Substitutions in a nanobody against a Peronosporaceae protein

The target was a fungal-type protein kinase domain-containing protein from Peronosporaceae.

Target sequence, possibly a single domain: MESLQDIVVEGVTAFVEPPAKNYRYVIELKSSKMSIWIEDRTSKKQWFKGGMVKTDYVSSANAIADASERDYVKCFQDMLDCKLDDSNDVHRKLFPIQGGGVRLELGVAVRVLRATRLVTYTFDLDPVSVERLDILESKLRDQQEELEKLRGEVQDCGAPLLC

Starting nanobody, numbered sequentially along the chain: QVQLVETGGGLVQPGGSLRLSCTASGFTFSYSFMNWVRQAPGKGLEWLSLIFNENGYISYADSVKGRFTISRDNAKNTLYLQMNSLQPDDTAVYFCARGYRPYGSSNVRKLHHWGQGTQVTVSS

A model of the two together, with the target as the first chain:
Amino acid sequence: MESLQDIVVEGVTAFVEPPAKNYRYVIELKSSKMSIWIEDRTSKKQWFKGGMVKTDYVSSANAIADASERDYVKCFQDMLDCKLDDSNDVHRKLFPIQGGGVRLELGVAVRVLRATRLVTYTFDLDPVSVERLDILESKLRDQQEELEKLRGEVQDCGAPLLC
Amino acid sequence: QVQLVETGGGLVQPGGSLRLSCTASGFTFSYSFMNWVRQAPGKGLEWLSLIFNENGYISYADSVKGRFTISRDNAKNTLYLQMNSLQPDDTAVYFCARGYRPYGSSNVRKLHHWGQGTQVTVSS
């Protein structure tokens, strides 16, 4: 059902602000259109932007030569998966905007000779309606997923008596 | 309480058209992932289509691409499925369903809230 260019990536990330909050993300490329979904793992608030064509997120200021949409999705995944420390050139921010949405900024500092240039991609995501029952069901599913992960780790341990 | 009510099913001849409606209440419809799913006699659930907002993200299963059109009217809290070029194997109970993720459609078990369904029968 998916084309050779179709891809879905997901993970957990955090931002400098607000500190100490973890978010789930999903980035999907399907039929040459990209979507981004983000969930605050504690509050279960969600944000989503879909139907993005390449010109919605790439400009002359941030273009990567010869990069495909799939290359951009992988690049965004890398920016979301990087550790937030002083030793890398990746910057990411998530902050509220009017109407209950959020702005996601993903950037990398690129050194050209003696100059540093910040290459930035910006996405404005809409709020997703989430009801209390949806929140409880999502938390239950998170717990079920963690339980299945732990069961796999116990089985993979292999230690006869001490695992 | 979330409620989804499908209407518009019925008997139609092959090649015909039918428009299904799903009236929603009990949640903020405007920013919700809404889906159509069907179940043919003796078969499992088949995801058909998803829509997030009126002019935004829309996705279709390959089996219905080009024949079915999902839409919504947020002012009326109503989801629609326009079905064209219907064939006997489109005979099924059609459900509208609400999910909380954009990609949960590949796994219908992740759709939280379901309507009762409406029967569509395509036969000569």

All structures and binding outcomes described here were predicted by computation, and none was measured.

Round 1 tested F52L in the nanobody's CDR2, where Phe52 rested against target Phe48 and Val128. Predicted affinity was far lower than for the starting design, which remained the baseline. The variant could not be placed reliably on the target, so its contacts were unknown, but leucine may have been too small to replace the aromatic ring.

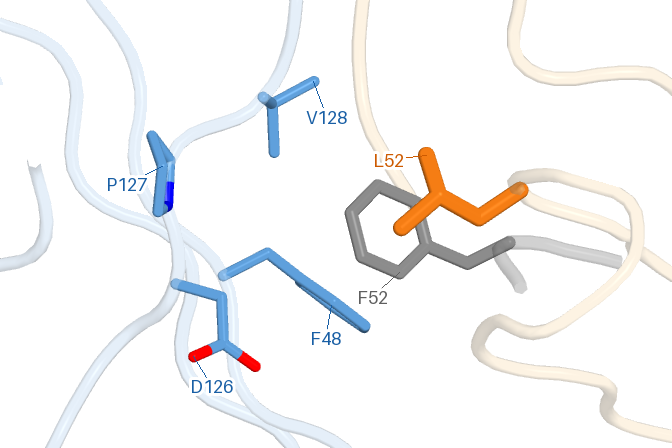
F52L beside target Phe48 and Val128, with the old side chain in gray, the new one in orange and target residues in blue. The close-ups each come from a single predicted structure, whose polar contacts are dashed; the text goes by what most predictions agree on, which may be fewer bonds.

Round 2 combined F27Y/Y31L/S59F. In CDR1, Phe27 grazed target Glu131, while Tyr31 lay along target Asp126, Pro127 and Val128 and shared a backbone hydrogen bond with Ser129. In CDR2, Ser59 hydrogen-bonded to target Lys30. The modelled interface deteriorated, and the set was dropped. Tyr27 stayed peripheral, Leu31 kept the backbone bond, and Phe59 leaned on the lysine without bonding to it. Losing that polar contact may have mattered, although the three effects could not be separated.

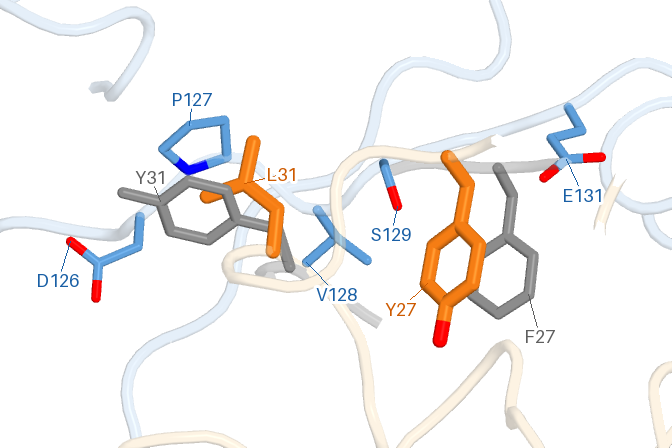
Y31L and F27Y near target Asp126 to Ser129 and Glu131.

In round 3, K110E reversed the charge of a CDR3 lysine that only brushed target Arg141. Predicted affinity was essentially unchanged, and Lys110 was retained. Glu110 found no lasting partner, suggesting that an opposite charge nearby was not enough to create a salt bridge.

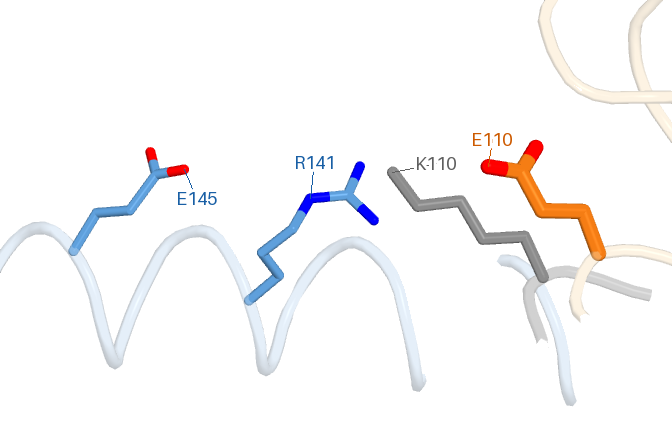
K110E near target Arg141 and Glu145.

Round 4 introduced F52L/G104P/K110R. Phe52 contacted target Phe48 and Val128; in CDR3, Gly104 had no regular partner and Lys110 lay just within reach of target Arg141. The variant underperformed the baseline by a wide margin in silico and was discarded. Again no reliable binding arrangement emerged. Because F52L alone had done the same, the result said little about the other two substitutions.

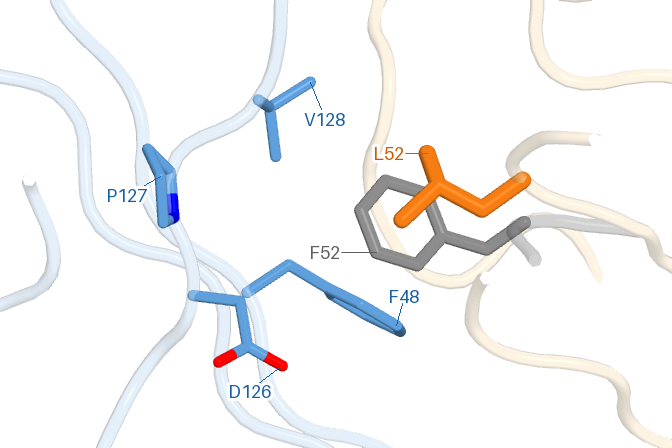
F52L with target Phe48 and Asp126 to Val128.

Round 5 made R101Y in CDR3. Arg101 lay against target Trp37, but also close to the positive charge of target Arg24. The modelled interface improved, and this design became the baseline. Tyr101 kept the tryptophan contact and added target Val26. Elsewhere, nanobody Tyr100 gained hydrogen bonds to target Glu39 and Ser138, and nanobody His112 reached target Leu133. A neutral ring probably relieved the repulsion while better covering this hydrophobic patch on the target's strands.

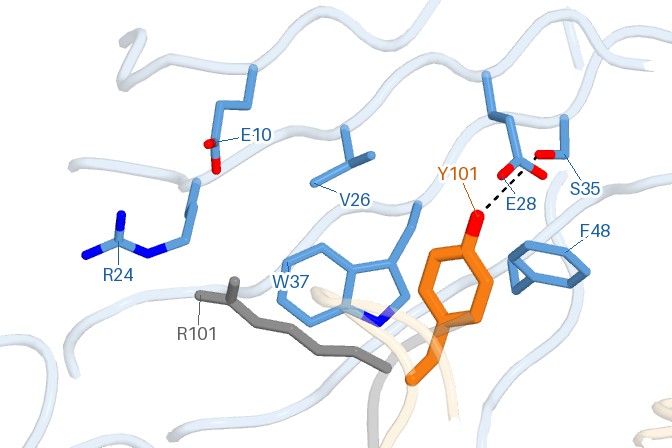
R101Y among target residues including Arg24, Val26 and Trp37.

Round 6 examined H112E. His112, in CDR3, touched target Leu133 and Glu137 and hydrogen-bonded to Asp134. The predicted effect was negative, so histidine stayed. Glu112 brought a carboxylate close to those two acidic helix residues, making repulsion the likely cause. Nanobody Tyr100 also lost both new hydrogen bonds and nanobody Val2 parted from target Glu131, although Tyr101 gained a bond to target Glu28.

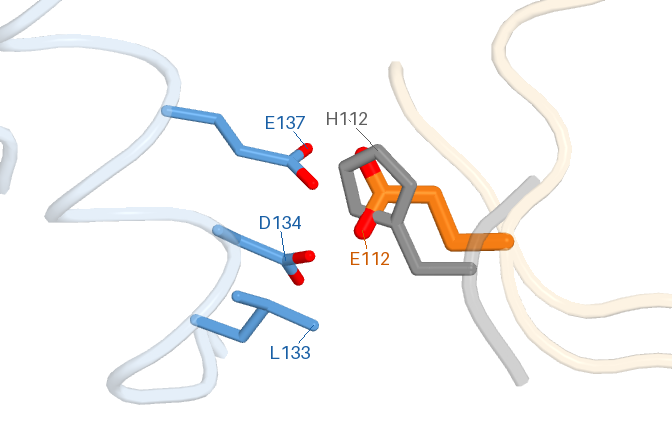
H112E facing target Leu133, Asp134 and Glu137.

Round 7 applied Y101R/Y103F/H112D, all in CDR3. Tyr101 covered target Val26 and Trp37, Tyr103 had no persistent contact, and His112 engaged target Leu133, Asp134 and Glu137. Predicted affinity was much lower, and the baseline stood. The nanobody shifted on the target, with Phe103 against target Arg24 to Val26 and Trp37 to Glu39, and Arg101 in a salt bridge with target Glu28. Asp112 sat near the like charges of target Glu131 and Asp134, and the latter lost its salt bridge to nanobody Arg98. Restoring Arg101 and placing an acid at 112 plausibly both contributed, in keeping with the previous two rounds.

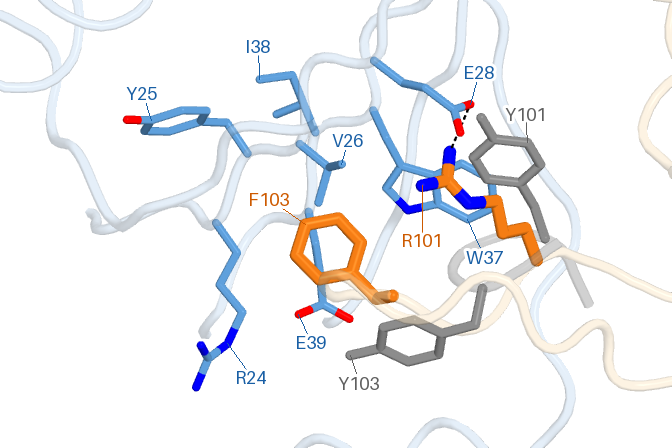
Y103F and Y101R near target Arg24, Val26, Glu28 and Trp37, with the old nanobody laid onto the new pose.

Round 8 tested Y100S. The CDR3 tyrosine hydrogen-bonded to target Glu39 and Ser138 and also contacted Gln46 and Asp134. The variant outperformed the baseline in silico and replaced it, now carrying Y100S/R101Y. Ser100 touched only target Asp134, so the contacts did not explain the gain. One possibility is that a small side chain let the loop settle more comfortably beside the helix.

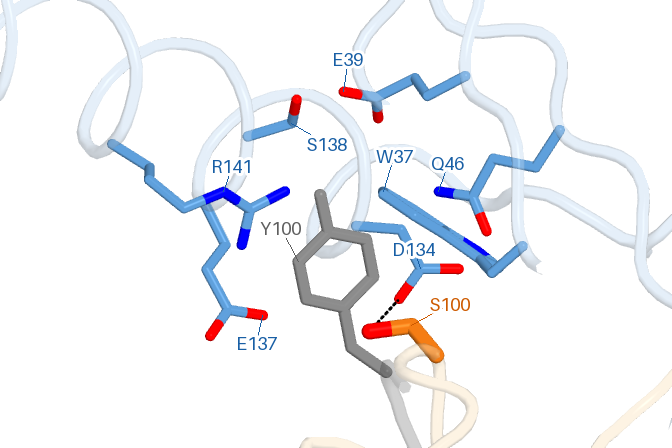
Y100S surrounded by target residues including Glu39, Gln46, Asp134 and Ser138.

In round 9, Y31Q altered the CDR1 residue lying along target Pro127, Val128 and Ser129. The predicted effect was neutral, and tyrosine was kept. Gln31 preserved these contacts and the backbone bond to target Ser129, which suggested that the ring was dispensable. Among the changes elsewhere, nanobody Arg98 moved its salt bridge from target Asp134 to Glu131.

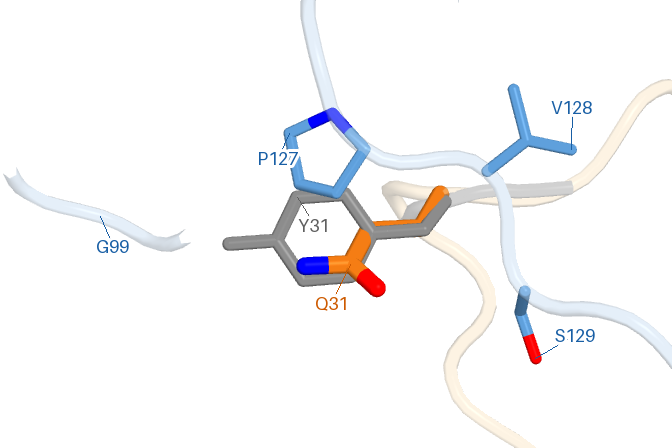
Y31Q alongside target Gly99 and Pro127 to Ser129.

Round 10 turned to R98N in CDR3. Arg98 bonded to the backbone of target Ser129, lay against Glu131 and formed a salt bridge with Asp134. Predicted affinity hardly moved, and the substitution was not adopted. Asn98 merely skimmed target Glu131, but nanobody Tyr31 gained a hydrogen bond to the backbone of target Gly99, and nanobody Tyr103 replaced Pro102 against target Trp37. Either such adjustments compensated, or the arginine had contributed less than its contacts implied.

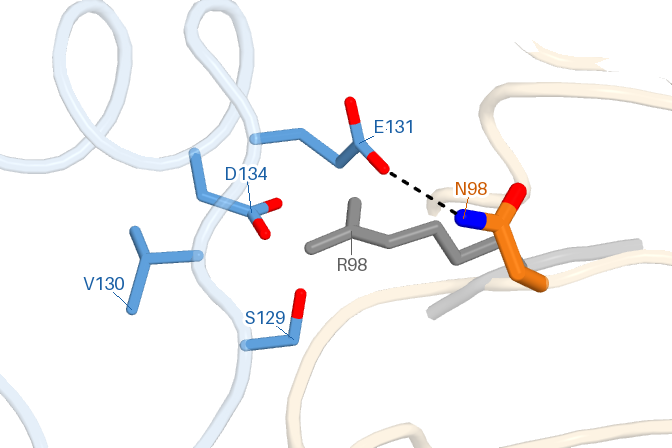
R98N near target Ser129, Glu131 and Asp134.

Round 11 joined Y31H/F52A/R98H. Tyr31 ran along target Pro127 to Ser129, Phe52 met target Phe48, Asp126 and Val128, and Arg98 reached target Ser129, Glu131 and Asp134. The modelled interface deteriorated sharply, and nothing was carried forward. His31 kept the backbone bond and His98 hydrogen-bonded to target Glu131, whereas Ala52 touched only target Phe48. Since positions 31 and 98 had tolerated other residues, loss of the ring at 52 was the likeliest cause, though it was not isolated here.

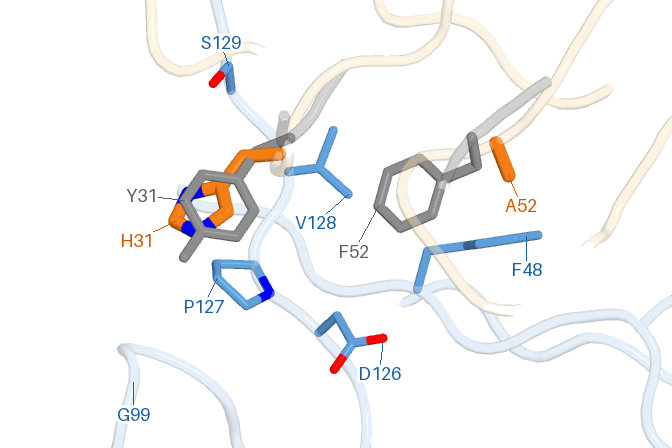
Y31H and F52A with target Phe48, Gly99 and Asp126 to Ser129.

Round 12 made Y57L in CDR2, where Tyr57 spanned target Phe48 and Gly50. The predicted effect was strongly negative, so tyrosine remained. Leu57 still met the phenylalanine but no longer reached the glycine, and nanobody Lys110 lost a salt bridge to target Glu137. Glycine leaves the backbone exposed, and a flat ring probably covered that surface better than a shorter, branched side chain.

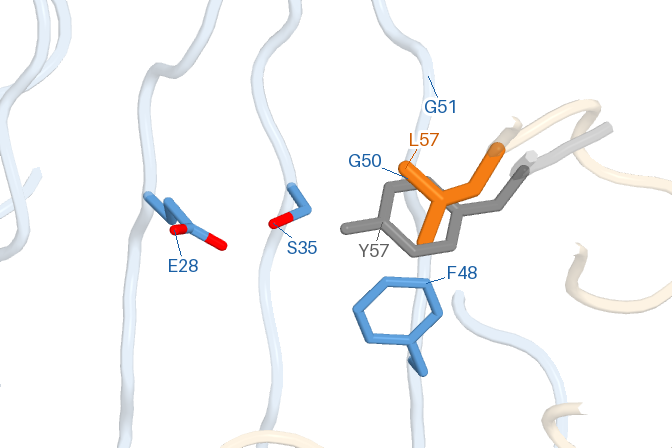
Y57L beside target Ser35, Phe48 and Gly50.

Round 13 combined N53G/R98N/G104P. Asn53 in CDR2 made marginal contact with target Asp126, Arg98 engaged target Ser129, Glu131 and Asp134, and Gly104 had no stable partner. Predicted affinity was higher, and all three substitutions entered the baseline. Gly53 made no lasting contact and Asn98 only grazed target Glu131, while Pro104 settled against target Val8, Val26 and Glu28. R98N alone had been neutral, with the same adjustments elsewhere, which pointed to the other two substitutions or to the combination. Proline may have added hydrophobic contact and stiffened CDR3, but its share could not be separated from that of Gly53.

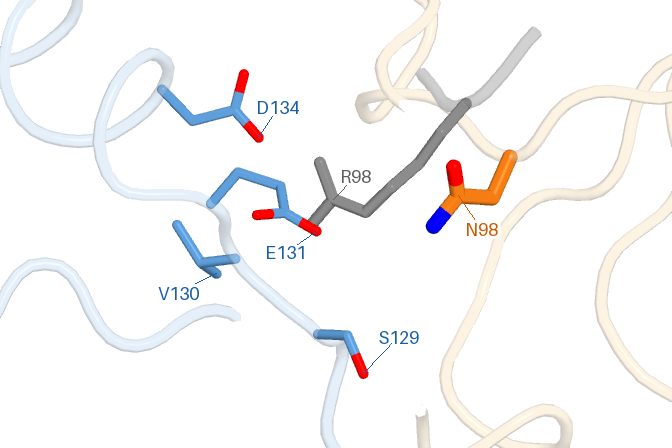
R98N with target Ser129 to Glu131 and Asp134.

Round 14 tested F52L on this new baseline, in which Phe52 contacted target Phe48, Asp126 and Val128. The variant underperformed in silico and was set aside. Leu52 reached only target Phe48, as alanine had, supporting the inference that the ring bridged neighboring parts of the surface. The penalty was milder than in round 1, perhaps because the altered CDR3 helped hold the nanobody in place.

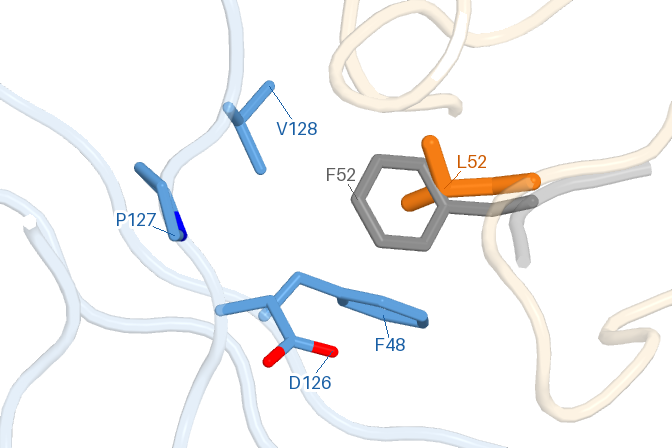
F52L opposite target Phe48, Asp126, Pro127 and Val128.

Round 15 introduced Y31N. Besides its contacts with target Pro127 to Ser129, Tyr31 now hydrogen-bonded to the backbone of target Gly99. The variant roughly matched the baseline in silico and was not kept. Asn31 lost the glycine bond, and nanobody Tyr101 and Tyr103 lost contact with target Val26, but the backbone bond to target Ser129 survived. As with glutamine, the main chain seemed to matter more than the side chain.

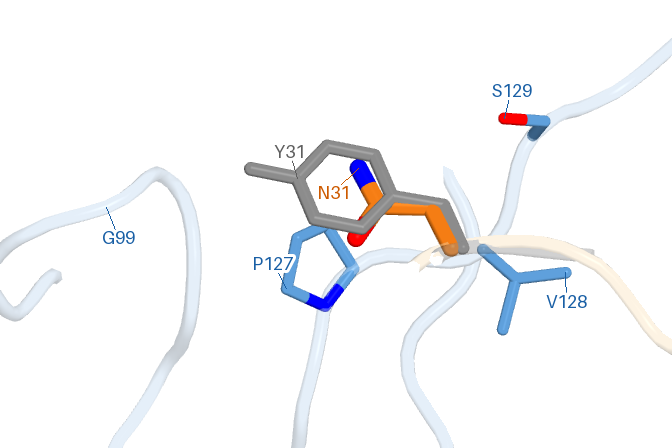
Y31N next to target Gly99 and Pro127 to Ser129.

In round 16, G56L enlarged a CDR2 residue at the fringe of target Gly50 and Gly51. Predicted affinity was about the same, and glycine stayed. Leu56 made equally faint contact with that loop, so its extra bulk apparently lay outside the interface.

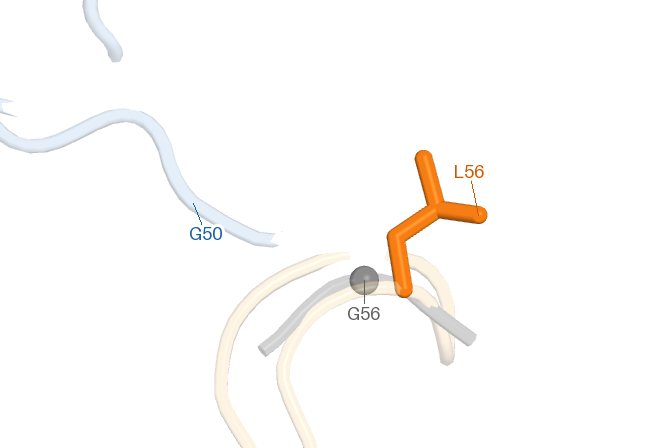
G56L near target Gly50.

The best design overall was that of round 13, carrying N53G/R98N/Y100S/R101Y/G104P. It far outperformed the starting nanobody in silico, and its interface was predicted with confidence.

Final sequence: QVQLVETGGGLVQPGGSLRLSCTASGFTFSYSFMNWVRQAPGKGLEWLSLIFGENGYISYADSVKGRFTISRDNAKNTLYLQMNSLQPDDTAVYFCANGSYPYPSSNVRKLHHWGQGTQVTVSS

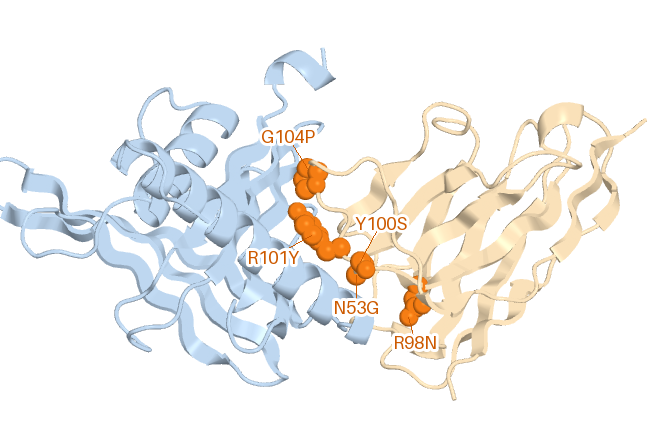
The whole final complex, with the target in pale blue, the nanobody in pale orange and side chains that differ from the start as orange spheres.

Taken together, the predictions favored aromatic side chains around target Phe48. Nanobody Phe52 and Tyr57 each lost predicted affinity when replaced by leucine, and Phe33, never varied, shared the same patch. Nanobody position 31 supplied a backbone bond to target Ser129 and accepted tyrosine, glutamine or asparagine. Over target Val8, Val26 and Trp37, the favored CDR3 presented uncharged rings in Tyr101, Tyr103 and Pro104, although only Tyr101 was tested alone.

Toward the target's acidic helix, the predictions preferred a small serine to tyrosine at nanobody position 100 and histidine to an acid at 112, with both hydrogen-bonded to target Asp134 in the final model. Single substitutions at nanobody positions 56, 98 and 110 made little predicted difference. The features to avoid, according to the models, were smaller aliphatic residues at 52 or 57, arginine at 101 near target Arg24, and a negative charge at 112.